Student: The target is a peptidoglycan endopeptidase from Alphaproteobacteria.

Target sequence: MRCGLAAAGAARALVGARFRLHGRDPATGLDCVGVAACALGRKVPGDYALRTGDADRAASRIAAAGLARVAAGRPGDVVLMRVGPAQLHLGVLIEGGMVHADAGLRRVVERPGPPGWPVIGCFRPQAEE

Starting nanobody: QVQLVESGGGLVQAGGSLRLSCAASGIIFGLLAMAWYRQDPGKQRALVARIFNSGNIYYDDSVKGRFTISRDNAKNTVHLQMNSLKPEDTAVYYCNAFRLSTAEEYWGQGTQVTVSS

Tutor: All structures and outcomes here come from computed predictions, not from measurements of binding.

Student: Numbering each chain sequentially, the first candidate is F98->L in the nanobody's CDR3. How does it fare?

Tutor: It is predicted to bind far worse than the start. F98 lies against the target's helical A10 and A13, and with leucine there is no reliable placement of the nanobody. Alanines leave a shallow surface, which a broad ring probably covers better than a branched chain.

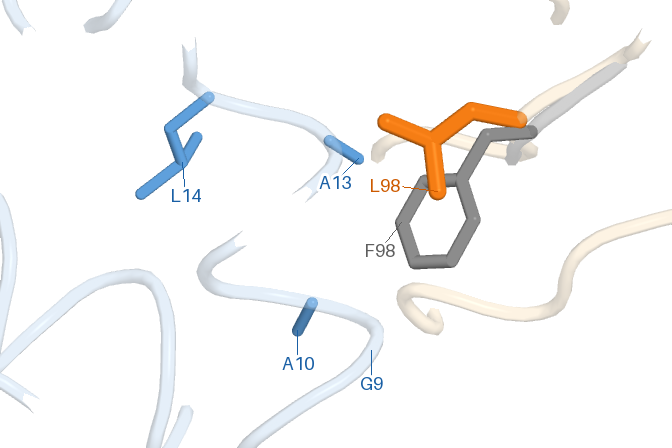
F98->L overlaid on the earlier pose near target A10 and A13, with the old side chain gray, the new one orange and target residues blue. These views use one predicted model apiece and draw its polar contacts as dashes; some don't hold up in repeat predictions, and the text doesn't count them.

Student: What about N56->Y in CDR2?

Tutor: Predicted binding is far worse. N56 hydrogen-bonds to the target's G16 backbone and to R18, which it also rests against. The tyrosine candidate has no dependable pose, perhaps because its hydroxyl reaches too far to replace the compact amide.

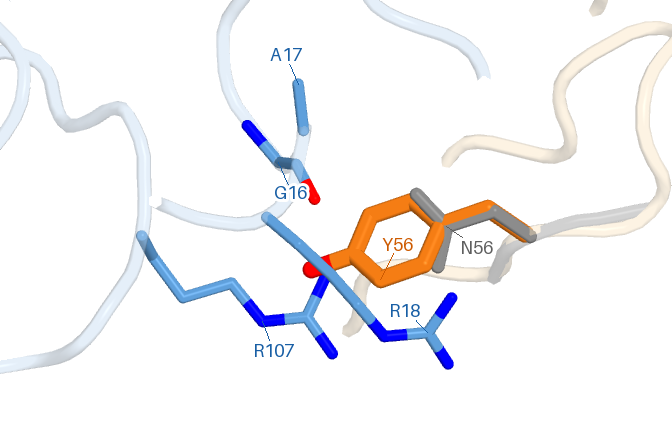
N56->Y overlaid on the earlier pose near target G16 and R18.

Student: And R50->M, also in CDR2?

Tutor: That is predicted to bind far worse too. R50 hydrogen-bonds to the backbone of target R12 and V15 and leans on A13. Methionine offers length but no side-chain donors, which may be why its binding position is uncertain.

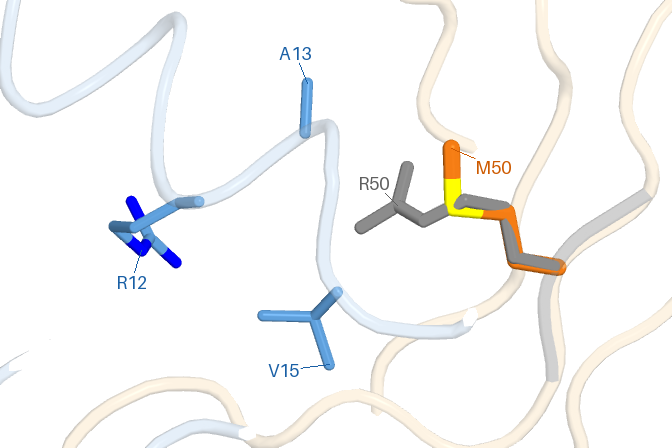
R50->M overlaid on the earlier pose near target R12, A13 and V15.

Student: What does F52->P do in that loop?

Tutor: It gives far worse predicted binding and no trustworthy complex. F52 covers the target's loop at G16 and A17. Glycine leaves its backbone exposed to a flat ring, a fit that the small, constrained proline probably cannot reproduce.

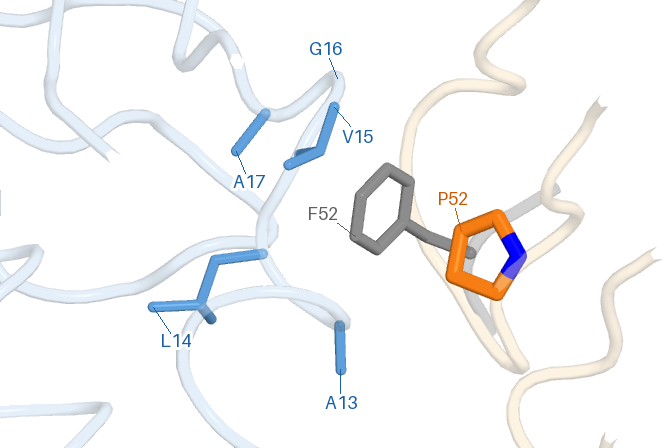
F52->P near target G16 and A17.

Student: How does R50->H compare?

Tutor: It is expected to bind far worse, with its placement unresolved. Histidine can donate hydrogen bonds, but it is shorter than arginine and usually neutral. It may not reach the target's R12 and V15 backbone.

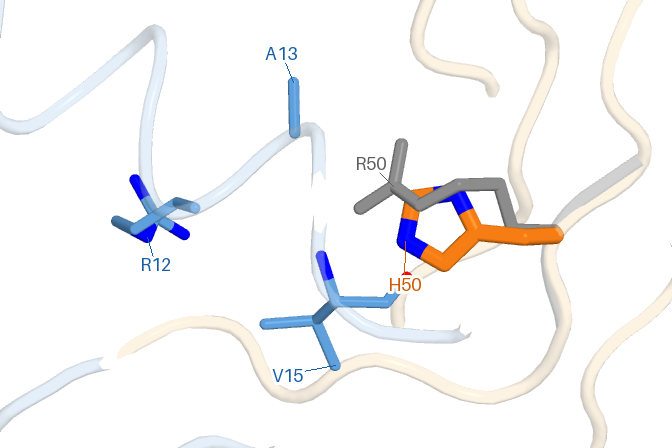
R50->H overlaid on the earlier pose near target R12, A13 and V15.

Student: What about S54->L in CDR2?

Tutor: The prediction is far worse binding. S54 sits against target A27, while the leucine candidate has no clear docking position. Extra bulk could crowd this contact, or the loop may need serine's hydroxyl.

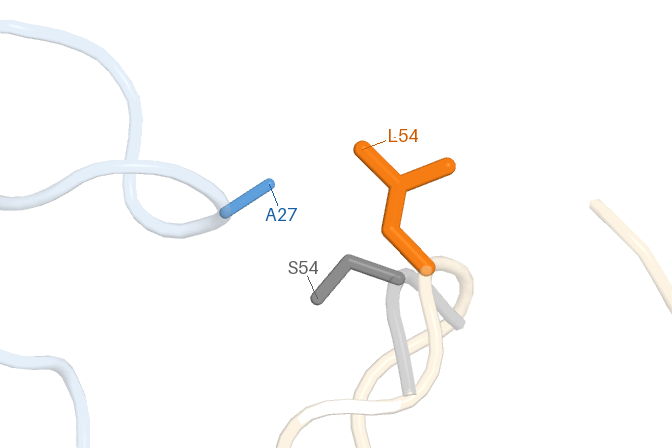
S54->L near target A27.

Student: Back in CDR3, how does F98->R do?

Tutor: It is predicted to bind far worse, and no convincing pose emerges. A flexible, charged chain seems a poor replacement for the ring on target A10 and A13, whose methyl groups cannot compensate a buried charge.

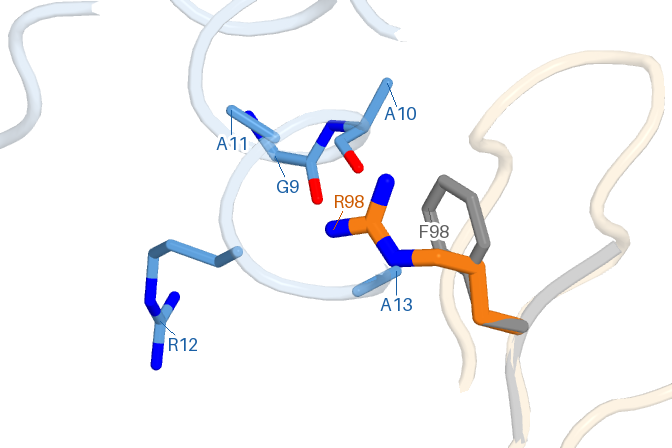
F98->R overlaid on the earlier pose near target A10 and A13.

Student: And R50->I?

Tutor: Modelled binding is far worse, with no settled arrangement of the pair. Isoleucine might touch target A13, but its hydrocarbon side chain cannot replace arginine's hydrogen bonds to R12 and V15.

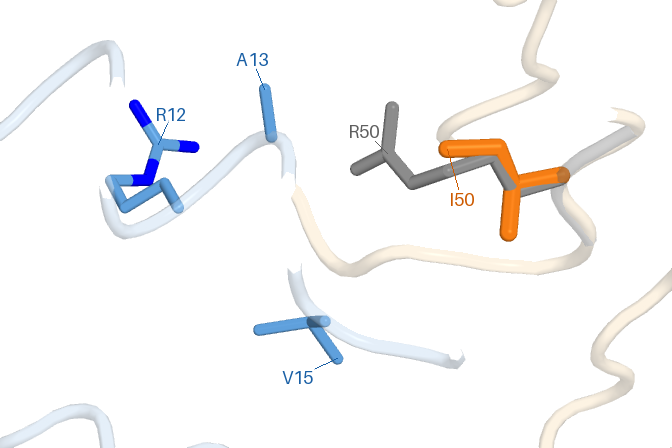
R50->I overlaid on the earlier pose near target R12, A13 and V15.

Student: What happens with R50->S?

Tutor: This candidate is also predicted to bind far worse and cannot be placed reliably. Serine is polar but very short. Together, the replacements suggest that reaching the target's backbone takes both arginine's length and its donor-rich tip.

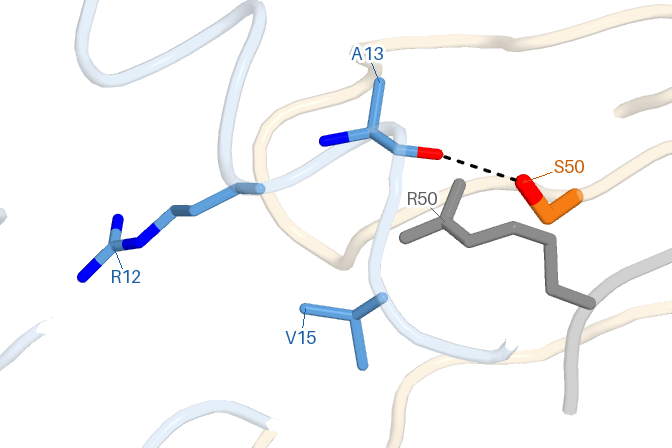
R50->S near target R12, A13 and V15.

Student: How about F52->L?

Tutor: Far worse binding is predicted, and the pose is uncertain. Leucine stays hydrophobic but has no flat face to lay over target G16 and A17, so shape probably matters as well as greasiness.

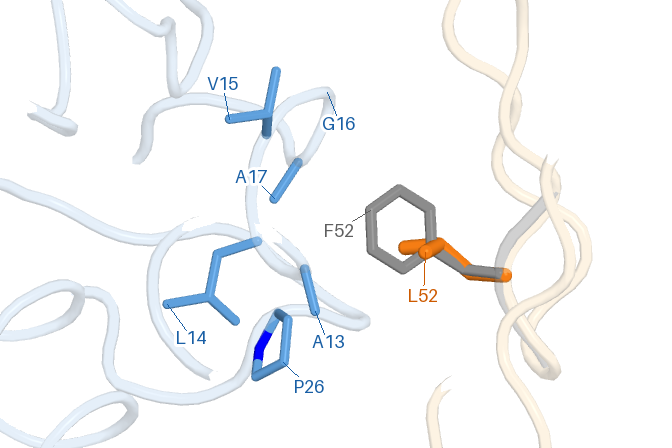
F52->L overlaid on the earlier pose near target G16 and A17.

Student: What does Y58->Q in CDR2 give?

Tutor: It is expected to bind far worse. Y58 rests on target G16, and glutamine leaves the complex poorly defined. A flexible amide likely covers that exposed backbone less well than a ring.

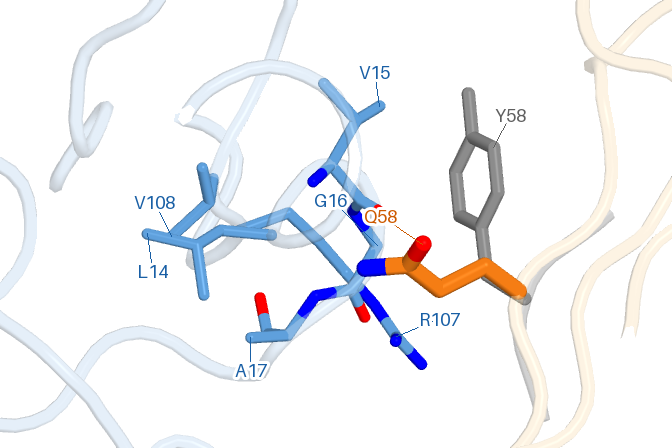
Y58->Q overlaid on the earlier pose near target V15 and G16.

Student: And F98->I?

Tutor: Predicted binding is again far worse, without a credible pose. Like leucine, isoleucine is nonpolar but branched, which supports the idea that target A10 and A13 suit phenylalanine's broad face.

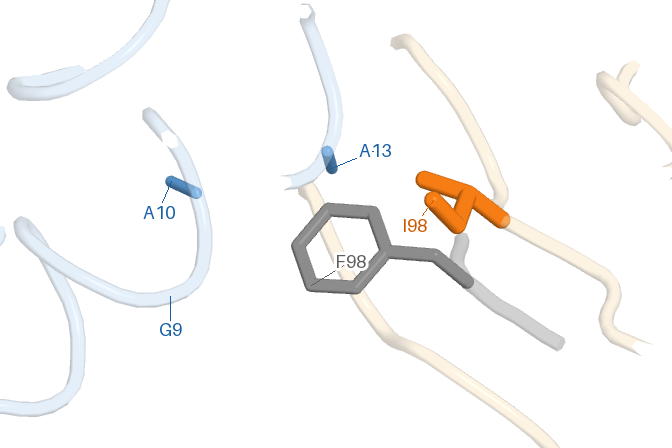
F98->I near target G9, A10 and A13.

Student: What about I57->V in CDR2?

Tutor: This one is predicted to bind better than the start and becomes the current lead. Either residue only grazes target R107, but the neighboring nanobody residue Y58 gains contact with target V15. Trimming a methyl group may let the loop settle differently, though position 57's own contacts don't explain the gain.

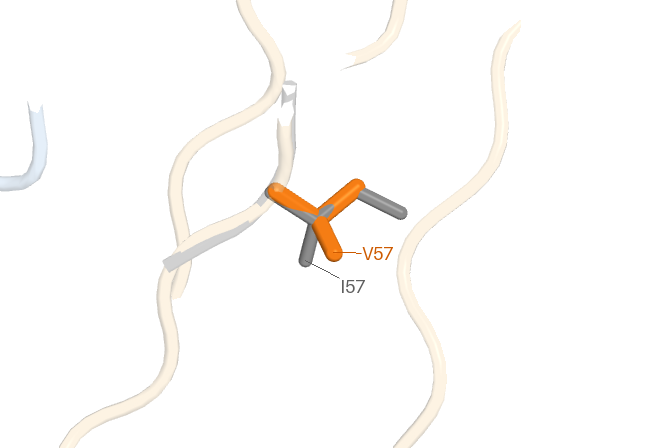
I57->V, with no target residue close enough to be drawn.

Student: With V57 in place, how does F52->K do?

Tutor: It is predicted to bind far worse than the current lead, with no dependable docking. Lysine puts a mobile, charged chain where the ring covered target G16 and A17, which probably costs the close nonpolar fit.

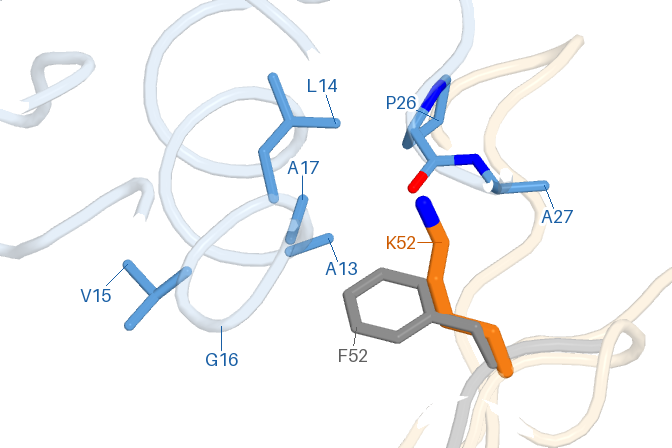
F52->K overlaid on the earlier pose near target G16 and A17.

Student: What does F29->P in CDR1 do to the current lead?

Tutor: It is predicted to bind far better, so the current lead now carries P29 and V57. Neither F29 nor P29 touches the target consistently, but other contacts shift. The nanobody's L32 gains packing against target A13 and P26. Meanwhile its L100 leaves target L14 and P26, and its S54 loses a hydrogen bond to the target's A27 backbone. The effect looks indirect, perhaps a rearrangement of CDR1 that brings L32 onto the target.

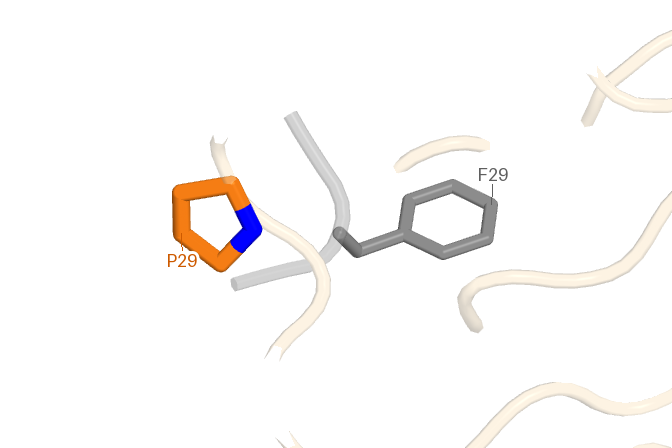
F29->P, with no target residue close enough to be drawn.

Student: How does F52->A fare on that background?

Tutor: Computed binding is far worse than for the current lead, and the placement is unclear. A lone methyl group presumably leaves target G16 and A17 largely uncovered.

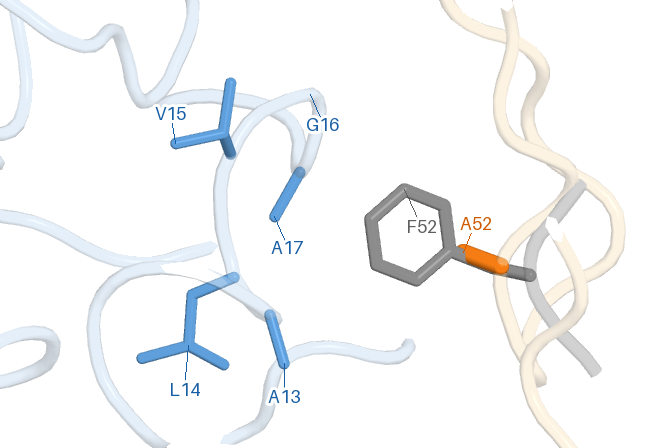
F52->A overlaid on the earlier pose near target G16 and A17.

Student: And P29->S?

Tutor: It is predicted to bind about equally well, so the current lead keeps P29. Serine likewise makes no lasting contact with the target. This suggests that the earlier gain owes more to removing the bulky phenylalanine than to proline's rigidity.

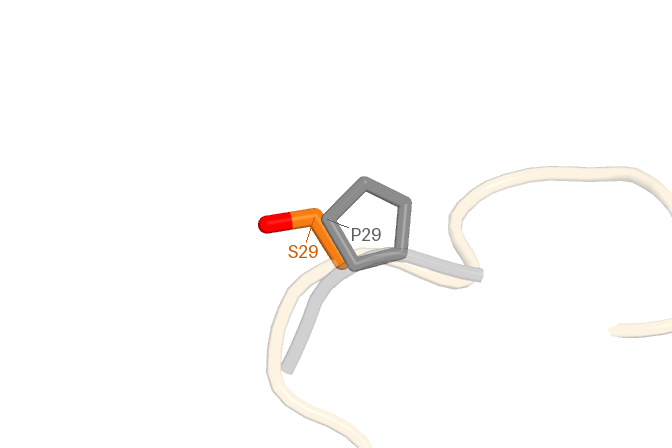
P29->S, with no target residue close enough to be drawn.

Student: What about F52->Y?

Tutor: It is predicted to bind far worse than the current lead, with no reliable pose. Tyrosine keeps the ring that lay on target G16 and A17 and adds only a hydroxyl, so being aromatic is apparently not enough. That group may be crowded or buried without a partner, though the contacts cannot tell us.

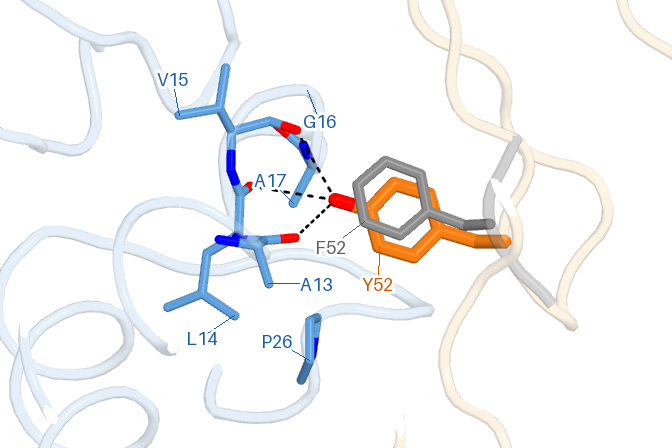
F52->Y near target G16, A17 and P26.

Student: Which design comes out best overall?

Tutor: The one with F29->P + I57->V. It is predicted to bind far better than the start, and its interface is modelled with confidence.

Final nanobody: QVQLVESGGGLVQAGGSLRLSCAASGIIPGLLAMAWYRQDPGKQRALVARIFNSGNVYYDDSVKGRFTISRDNAKNTVHLQMNSLKPEDTAVYYCNAFRLSTAEEYWGQGTQVTVSS

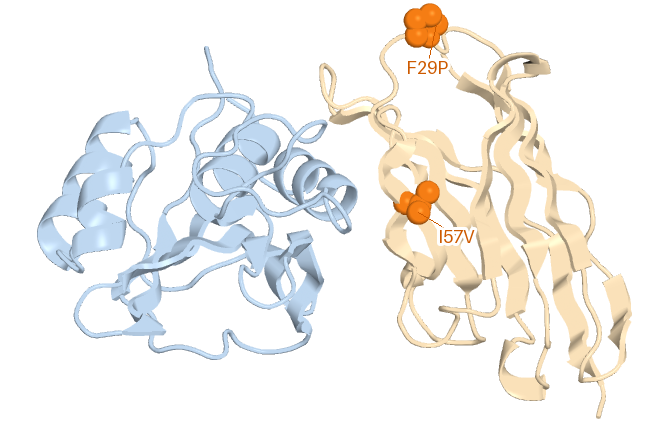
The final complex, with the target pale blue, the nanobody pale orange and the side chains that differ from the start as orange spheres.

Student: So what does this target want from a binder?

Tutor: The predictions favor close coverage of its small residues and hydrogen bonds to its exposed backbone. On the nanobody, that means phenylalanine at 98 over target G9, A10 and A13, phenylalanine at 52 over G16 and A17, and tyrosine at 58 over V15 and G16. R50 supplies long-reaching donors to the target backbone, at A13 and V15 in the final design. The compact amide of N56 bonds to the target's G16 backbone, R18 and R107, while the small S54 fits against A27.

Around that core, the nanobody's L32 meets target A13 and P26, its L47 meets V15, and its L100 backbone and A103 engage R2. The favored mutations lie at or beyond the interface's edge: valine at 57, whose backbone bonds to target R107 in the final model, and proline or serine at 29.

The predictions argue against replacing the rings with aliphatic or polar chains, giving up arginine at 50, putting bulky residues at 54 or 56, or adding even a hydroxyl to F52.